# Swapping side chains on a minibinder against a bacterial SCP2 domain protein

The target is a bacterial SCP2 domain-containing protein, and the sequence here may cover just one domain of it. Its site is mostly helical, with aromatic and aliphatic side chains among charged ones.

Target sequence: MAEVIDLEGFRRKLAADQAFRTWLARFKEQFGPETRLQDLSPHTLLYLASPGEDNLYVYFDLIMGAQGLGGSVRFRLDDLDYTVKLKIMDTAFALVDRVRFEVMRRLGWVDAAPGMDTPLIELVQQAWRKGTAFVRELPQLSARHPEFEGYRSLHPMDQAVFLRRLIPRAVSQFRAQLEEKQSD

The starting minibinder has 68 residues and three helices: MSAEELLKMIDELLKNPDIDEVDRLRAEILKPILEEYAGKITKEKAAMKIEVFRKELARLKRERRRRQ

A model of the two together, with the target as the first chain:
Amino acid sequence: MAEVIDLEGFRRKLAADQAFRTWLARFKEQFGPETRLQDLSPHTLLYLASPGEDNLYVYFDLIMGAQGLGGSVRFRLDDLDYTVKLKIMDTAFALVDRVRFEVMRRLGWVDAAPGMDTPLIELVQQAWRKGTAFVRELPQLSARHPEFEGYRSLHPMDQAVFLRRLIPRAVSQFRAQLEEKQSD
Amino acid sequence: MSAEELLKMIDELLKNPDIDEVDRLRAEILKPILEEYAGKITKEKAAMKIEVFRKELARLKRERRRRQ
């Protein structure tokens, strides 16, 4: 039986090669077209979840590759129309949220994180296409979390605010757990 | 790219008289997000600024739907 050529898979491979070009240098890890949010190492995840002056550059590289905008982020970003630049920034912050919910999943604070099973390249493309609808996809606090009862009683909009206010604590606790494992 | 370069880009965008109002409000929301992300303002200060513009953006989107 002849194997069917998968044009979409080939396009994902090209996008991944461009998107992850600088990630190898920064994280000293391999990434490919099928690398999912749940596949990220704890150290890579912590970097992506943490605020920092240059941390968005990592997201910009991913987004530009995934959207076929190519080249060096610095060079190409300067040449892009402002509406595209705005879209890149909107998409980056939407992805920061997804990364931070995956941090919560790894802590056991949520049972599933939106997009955990989705390849990063596809996740970028979904965020770009969906805009606000993508941002509205939130996890649910796990019944095992100490604050679950207070959370479940909240109106859905207040639940969203609650989850986002947990983010600094989640990132801090994840960092502490990672440092403890390295001590062993 | 420095946070100052990104903020300059946003400020130039906000001065564009032809920008769509939804895009302008999105840029107004992004500015304090980027400032807080880069450590230039507190989380509390950023949240106050963001909430003002998020409410206005939501109002504008509802008004656009009614025009159908």
């Amino acid at each position: 039986m002849a194997e069917v050529i998968d044009l979409e898979g080939f396009r994902r491979k090209l996008a991944a090669d461009q998107a992850f070009r600088t990630w190898l240098a920064r994280f000293k890890e391999q990434f490919g077209p099928e690398t999912r949010l749940q596949d990220l190492s704890p150290h890579t995840l912590l970097y992506l979840a943490s605020p920092g002056e240059d941390n968005l550059y990592v997201y910009f590289d991913l987004i530009m590759g995934a959207q076929g905008l190519g080249g060096s982020v610095r060079f190409r970003l300067d040449d892009l129309d402002y509406t595209v630049k705005l879209k890149i920034m909107d998409t980056a912050f939407a992805l920061v949220d997804r990364v931070r919910f995956e941090v919560m999943r790894r802590l056991g604070w949520v049972d599933a994180a939106p997009g955990m099973d989705t390849p990063l390249i596809e996740l970028v493309q979904q965020a770009w296409r969906k805009g606000t609808a993508f941002v509205r996809e939130l996890p649910q606090l796990s019944a095992r979390h100490p604050e679950f009862e207070g959370y479940r009683s909240l109106h859905p909009m207040d639940q969203a605010v609650f989850l986002r206010r947990l983010i600094p604590r989640a990132v801090s606790q994840f960092r502490a757990q990672l440092e403890e494992k390295q001590s062993d | 790219m420095s946070a100052e370069e990104l903020l300059k880009m946003i400020d130039e965008l906000l001065k564009n008289p032809d920008i769509d109002e939804v895009d302008r409000l999105r840029a107004e929301i992004l500015k304090p997000i980027l400032e807080e992300y880069a450590g230039k303002i507190t989380k509390e200060k950023a949240a106050m600024k963001i909430e003002v513009f998020r409410k206005e953006l939501a109002r504008l989107k509802r008004e656009r739907r009614r025009r159908q």

Nothing here has been assayed: the structures and all effects on binding are a model's predictions. Each mutant is built on the best design so far, called the parent, and compared with it. Swaps always refer to the binder.

## L6I + D18L + Y37Q

This mutant underperforms the starting design by a wide margin in silico. In the parent, binder Leu6 in helix 1 rests on target Phe60, while loop residue Asp18 has no lasting partner. Binder Tyr37 in helix 2 hydrogen-bonds to the backbone of target Ser50 and lies against Pro51, Asn55, Leu56 and Phe93.

The mutant cannot be placed reliably. Losing the tyrosine ring is a plausible cause, though the three swaps are not separated.

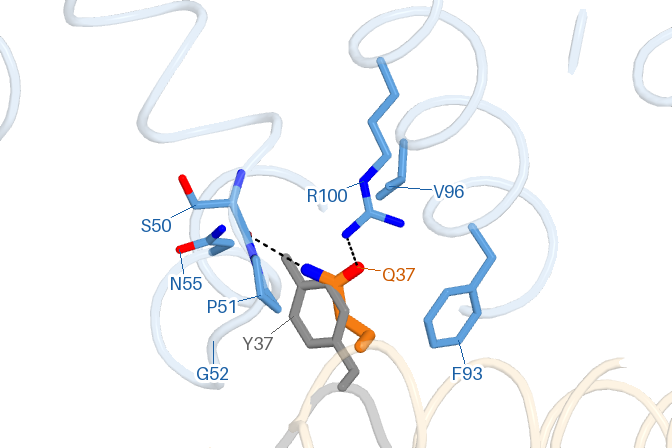
Y37Q near target Ser50, Pro51, Asn55 and Phe93, with the old side chain gray, the new one orange and target residues blue. Throughout, dashed lines are the polar contacts of just the one model drawn; the text goes by what most predictions agree on, which may be fewer bonds.

## I19F + A27D

The predicted effect is strongly negative. Binder Ile19, in a loop, normally leans on target Tyr82, and Ala27 in helix 2 grazes target Leu86. No dependable binding mode emerges for the mutant. Aspartate would put a charge beside a hydrophobic side chain and phenylalanine may crowd the loop, so either could be responsible.

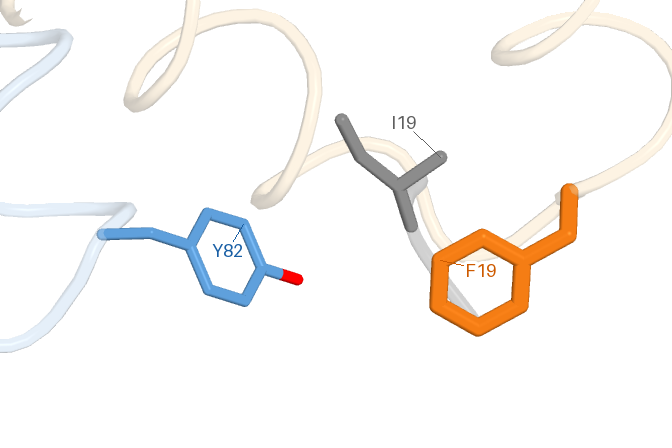
I19F beside target Tyr82, with the mutant overlaid on the parent's pose.

## L13I

This single swap is predicted to stabilize the complex greatly, and the mutant becomes the parent. Binder Leu13 in helix 1 contacts target Tyr82 and Leu86; isoleucine keeps both and adds Lys85. Elsewhere, binder Met1 gains a backbone hydrogen bond to target Asp54, and binder Tyr37 loses its packing against target Asn55.

Isoleucine is the same size as leucine but branches closer to the backbone, so the gain probably reflects shape.

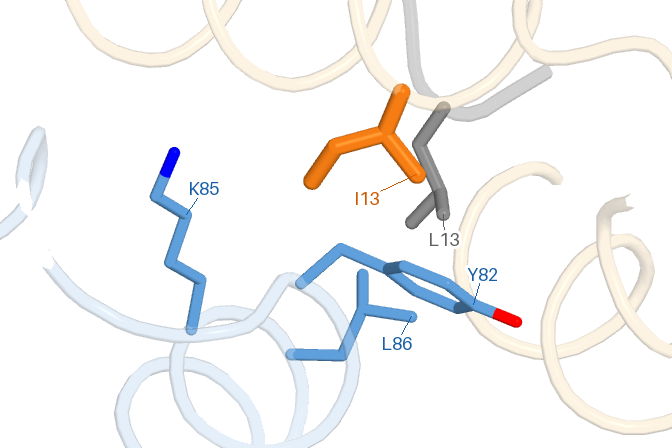
L13I with target Tyr82, Lys85 and Leu86.

## D23E + Y37I

Against the new parent, this pair badly underperforms in silico. Both positions are in helix 2, where binder Asp23 meets target Tyr82 and Leu86, and binder Tyr37 covers target Pro51, Leu56 and Phe93. The mutant's position on the target is uncertain. Isoleucine is hydrophobic but may be a poor substitute for a long, flat ring, and the longer glutamate could also contribute.

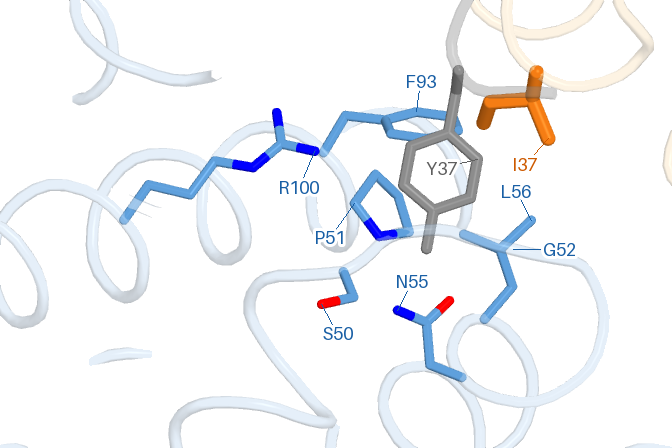
Y37I among target Pro51, Asn55, Leu56 and Phe93.

## M1Y + S2N

These N-terminal swaps are predicted to destabilize the complex severely. Binder Met1 lies against target Tyr57 and Leu77 and makes the backbone hydrogen bond to Asp54. Tyrosine keeps only Leu77 of those partners and hydrogen-bonds to target Asp78 instead. At binder position 2, asparagine gives up serine's faint contact with target Glu53.

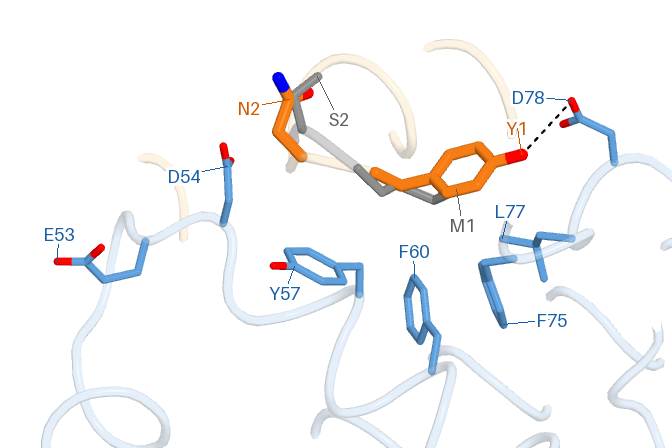
M1Y + S2N near target Glu53, Asp54, Tyr57, Leu77 and Asp78.

## M1Y

Alone, M1Y has a negative predicted effect, though a smaller one than the pair. The tyrosine again trades target Asp54 and Tyr57 for Asp78 while keeping Leu77, and binder Tyr37 picks up a hydrogen bond to target Asn55.

The new hydrogen bonds apparently do not make up for the fit of a flexible methionine. The comparison also suggests that S2N adds its own cost alongside M1Y.

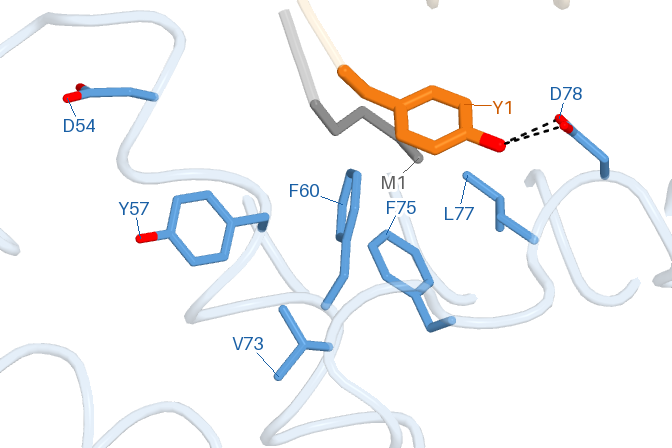
M1Y with target Asp54, Tyr57, Leu77 and Asp78.

## K8E + M9K + D23L

In silico, this mutant underperforms heavily. Binder Lys8 has no regular partner, but its helix 1 neighbor Met9 sits against target Leu77 and Lys85, and binder Asp23 against target Tyr82 and Leu86. There is no trustworthy pose to inspect. A lysine at position 9 could be repelled by target Lys85, but the other swaps cannot be ruled out.

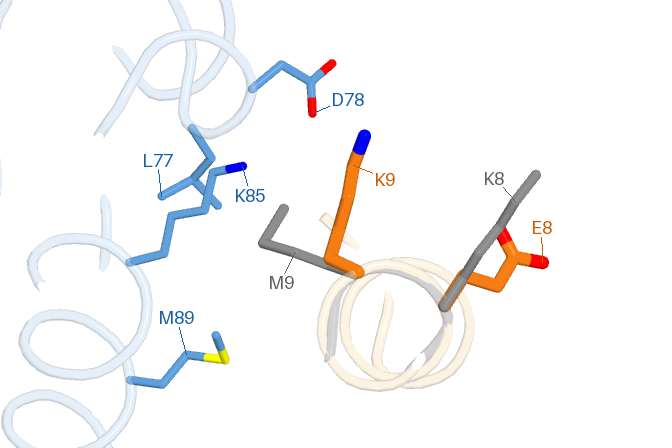
K8E + M9K overlaid on the parent's pose, near target Leu77, Asp78, Lys85 and Met89.

## L34V + A47F + E51Q

This mutant outperforms the parent in silico, and all three swaps carry forward. In helix 2, binder Val34 keeps leucine's contact with target Phe93. In helix 3, binder Phe47 reaches target Val161, where alanine had no stable contact, and position 51 stays unengaged.

Binder Met1 also gains a backbone hydrogen bond to target Tyr57, and binder Leu6 reaches target Met89. On the other hand, binder Leu30 leaves target Phe93, and binder Lys43 ends up near the similarly charged target Arg100. The added hydrophobic contact from Phe47 is an appealing explanation, but no mutant isolates it.

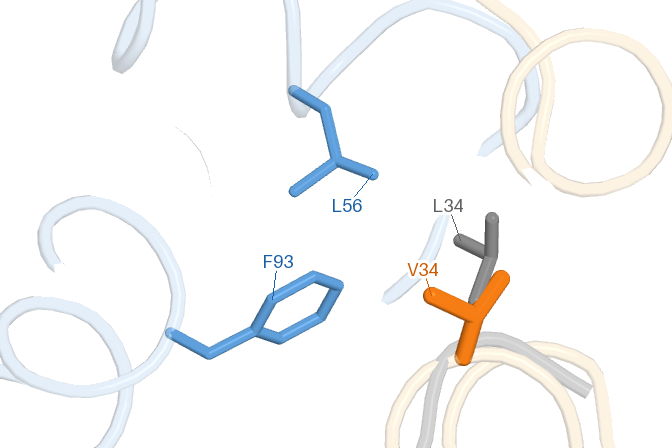
L34V beside target Leu56 and Phe93.

## L6K + D18P + E44R

A large destabilization of the complex is predicted here. In the parent, binder Leu6 nestles among target Phe60, Met89 and Phe93, binder Asp18 skims target Tyr82, and binder Glu44 in helix 3 forms a salt bridge with target Arg165.

The mutant has no well-defined placement, but chemistry suggests several problems. Lysine would bring charge into a hydrophobic cluster, arginine would face another arginine, and proline may distort the loop.

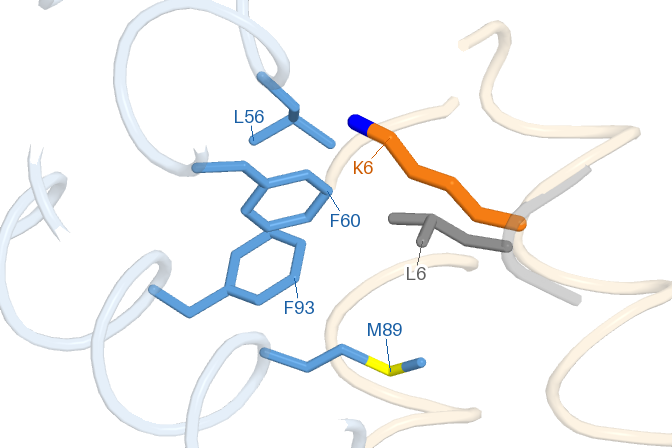
L6K superimposed on the parent's pose, with target Leu56, Phe60, Met89 and Phe93.

## M9D + I13K + D23L

The predicted effect of this trio is sharply negative. Binder Asp9 only brushes target Tyr82 and Lys85, where methionine rested on Leu77 and Lys85. Binder Lys13 keeps target Tyr82 but loses Lys85 and Leu86. Binder Leu23 stays on target Thr83 and Leu86, without the Tyr82 contact or the hydrogen bond that aspartate makes to Thr83 in the parent.

Binder Leu6 shifts from target Phe60 to Leu56 and Phe75, and binder Ile10 and Ile19 lose their packing. It looks as though charges on its contact face unseat helix 1.

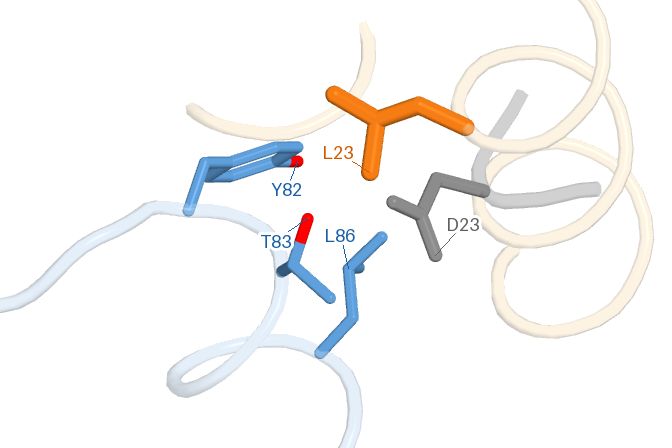
D23L with target Tyr82, Thr83 and Leu86.

## M1V + I10D + D23L

This combination greatly underperforms in silico. In the parent, binder Met1 spans target Tyr57, Phe60 and Leu77, binder Ile10 in helix 1 touches target Met89, and binder Asp23 hydrogen-bonds to target Thr83. The mutant's contacts are too uncertain to read. Valine may lack the reach, aspartate is a poor partner for methionine, and a leucine side chain cannot make that hydrogen bond.

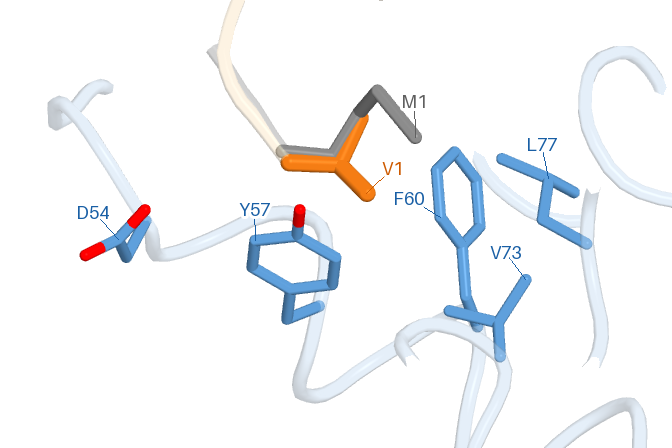
M1V laid over the parent's pose, near target Tyr57, Phe60 and Leu77.

## I13F + D23H

Together these swaps are predicted to destabilize the complex markedly. Binder Ile13 and Asp23 both contact target Tyr82 and Leu86, so the mutant brings two rings to one small patch. Crowding is possible, but without a credible pose that remains a guess.

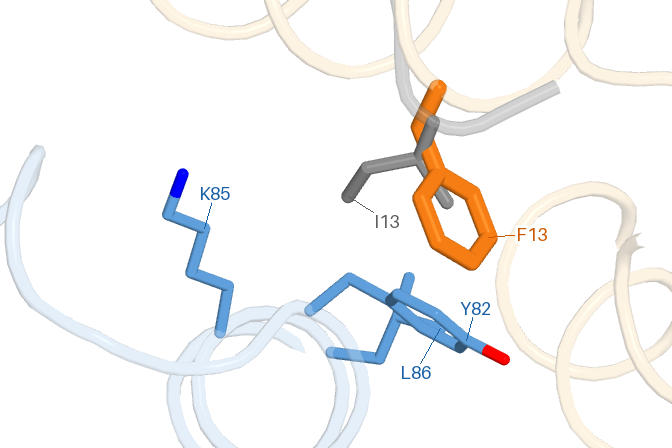
I13F overlaid on the parent's pose, beside target Tyr82, Lys85 and Leu86.

## D23M + Y37N

Here the predicted effect is large and negative. Binder Met23 retains target Tyr82, Thr83 and Leu86 but drops the hydrogen bond. Binder Asn37 keeps target Phe93 and gains a hydrogen bond to Arg100 and a backbone one with Gly52, yet loses Pro51 and Leu56. Binder Met1 also lets go of target Tyr57.

Binder Ala27 and Leu30 gain some packing, evidently too little to compensate. A reasonable inference is that polar contacts at position 37 cannot replace the ring's broad surface.

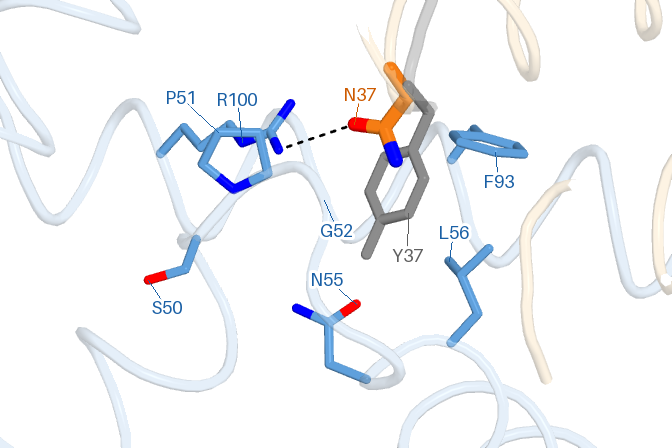
Y37N among target Pro51, Gly52, Leu56, Phe93 and Arg100.

## S2T

The predicted effect is roughly neutral, so the parent keeps serine. Both side chains at this N-terminal position only graze target Glu53, and threonine's extra methyl group seems to have little to engage.

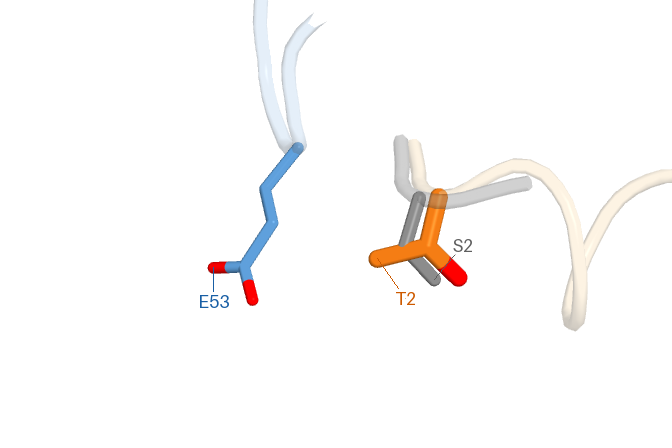
S2T next to target Glu53.

## D23Y + K43P

This pair is predicted to stabilize the complex, and the mutant becomes the parent. Binder Tyr23 lies against target Tyr82, Thr83 and Leu86, without aspartate's hydrogen bond. In helix 3, binder Lys43 touched target Pro168 and sat near Arg100; proline removes that like-charge pairing and rests on target Arg164 and Arg165.

Along helix 2, binder Arg26 gains a salt bridge with target Asp90, binder Ala27 settles on target Leu86, and binder Tyr37 reaches target Val96. Aromatic packing, relief of repulsion or both could explain the gain.

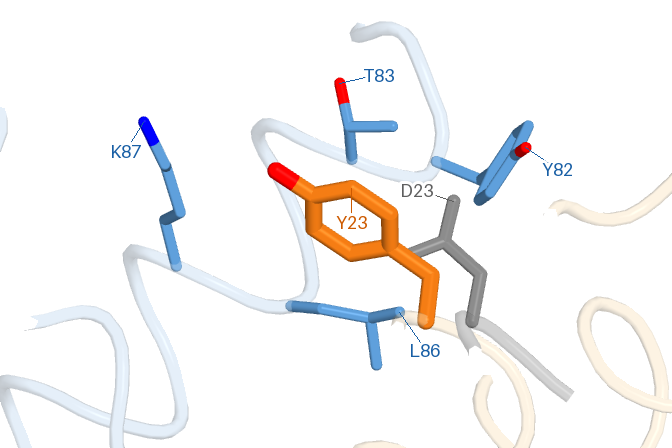
D23Y with target Tyr82, Thr83, Leu86 and Lys87.

## P43D + K61I

The mutant underperforms by a long way in silico. Binder Asp43 hardly reaches target Arg164 and loses Arg165, while position 61 in helix 3 has no consistent contact with either side chain. Binder Met1 also loses a backbone hydrogen bond with target Glu53.

An acid near arginines sounds attractive, but no salt bridge appears. Proline's packing may matter more, although K61I could act indirectly.

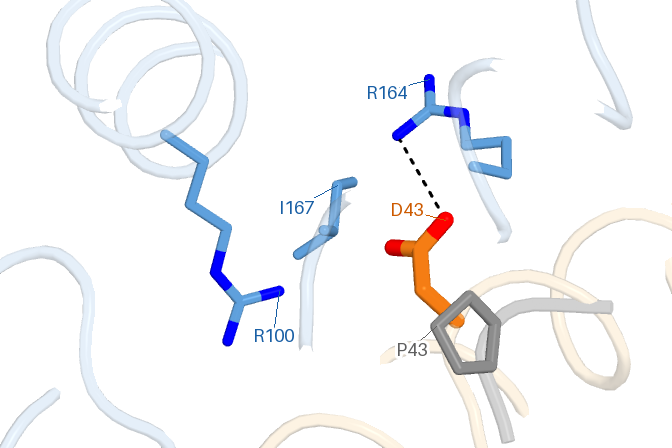
P43D near target Arg100, Arg164 and Ile167, with the parent binder overlaid on the mutant's pose.

## The best design: L13I + D23Y + L34V + K43P + A47F + E51Q

The top-ranked design far outperforms the start in silico, and its interface is predicted with confidence.

Its sequence: MSAEELLKMIDEILKNPDIDEVYRLRAEILKPIVEEYAGKITPEKAFMKIQVFRKELARLKRERRRRQ

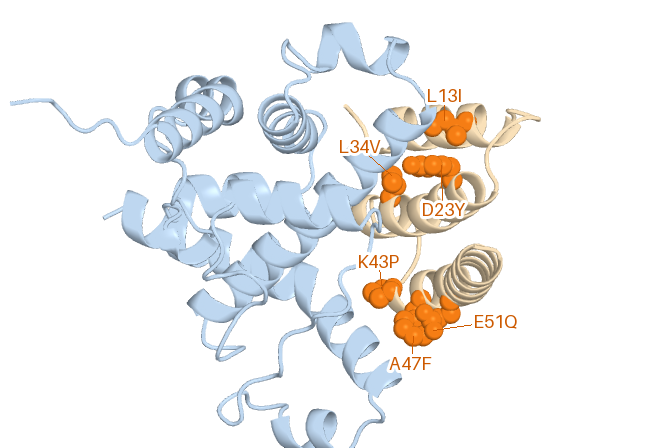
The whole final complex, with the target pale blue, the binder pale orange and side chains that differ from the start as orange spheres.

## What this target wants from a binder

The predictions favor a hydrophobic face along the binder's N terminus and helix 1. Met1, Leu6, Met9 and Ile10 cover target Tyr57, Phe60, Leu77 and Met89, while binder Ile13 fits against target Tyr82, Lys85 and Leu86. Single swaps give the cleanest evidence: isoleucine over leucine at 13, methionine over tyrosine at 1, and either serine or threonine at 2.

On helix 2, they favor keeping Tyr37 against target Pro51, Leu56 and Phe93, supported by aliphatic residues at binder positions 30, 33 and 34 and a salt bridge from binder Arg26 to target Asp90. The best design also places Tyr23 on target Tyr82, Thr83 and Leu86, Pro43 on target Arg164 and Arg165, and Phe47 now on target Met157. Each of those three arrives with other swaps, so its individual value is uncertain.

The predictions argue against charges at binder positions 6, 9, 10, 13, 27 and 43, against smaller side chains at 37, and against reversing the charge of binder Glu44. All of those warnings rest on combined swaps. Avoid, too, trading hydrophobic packing for extra hydrogen bonds, since the mutants that do so at positions 1 and 37 are predicted to bind less well.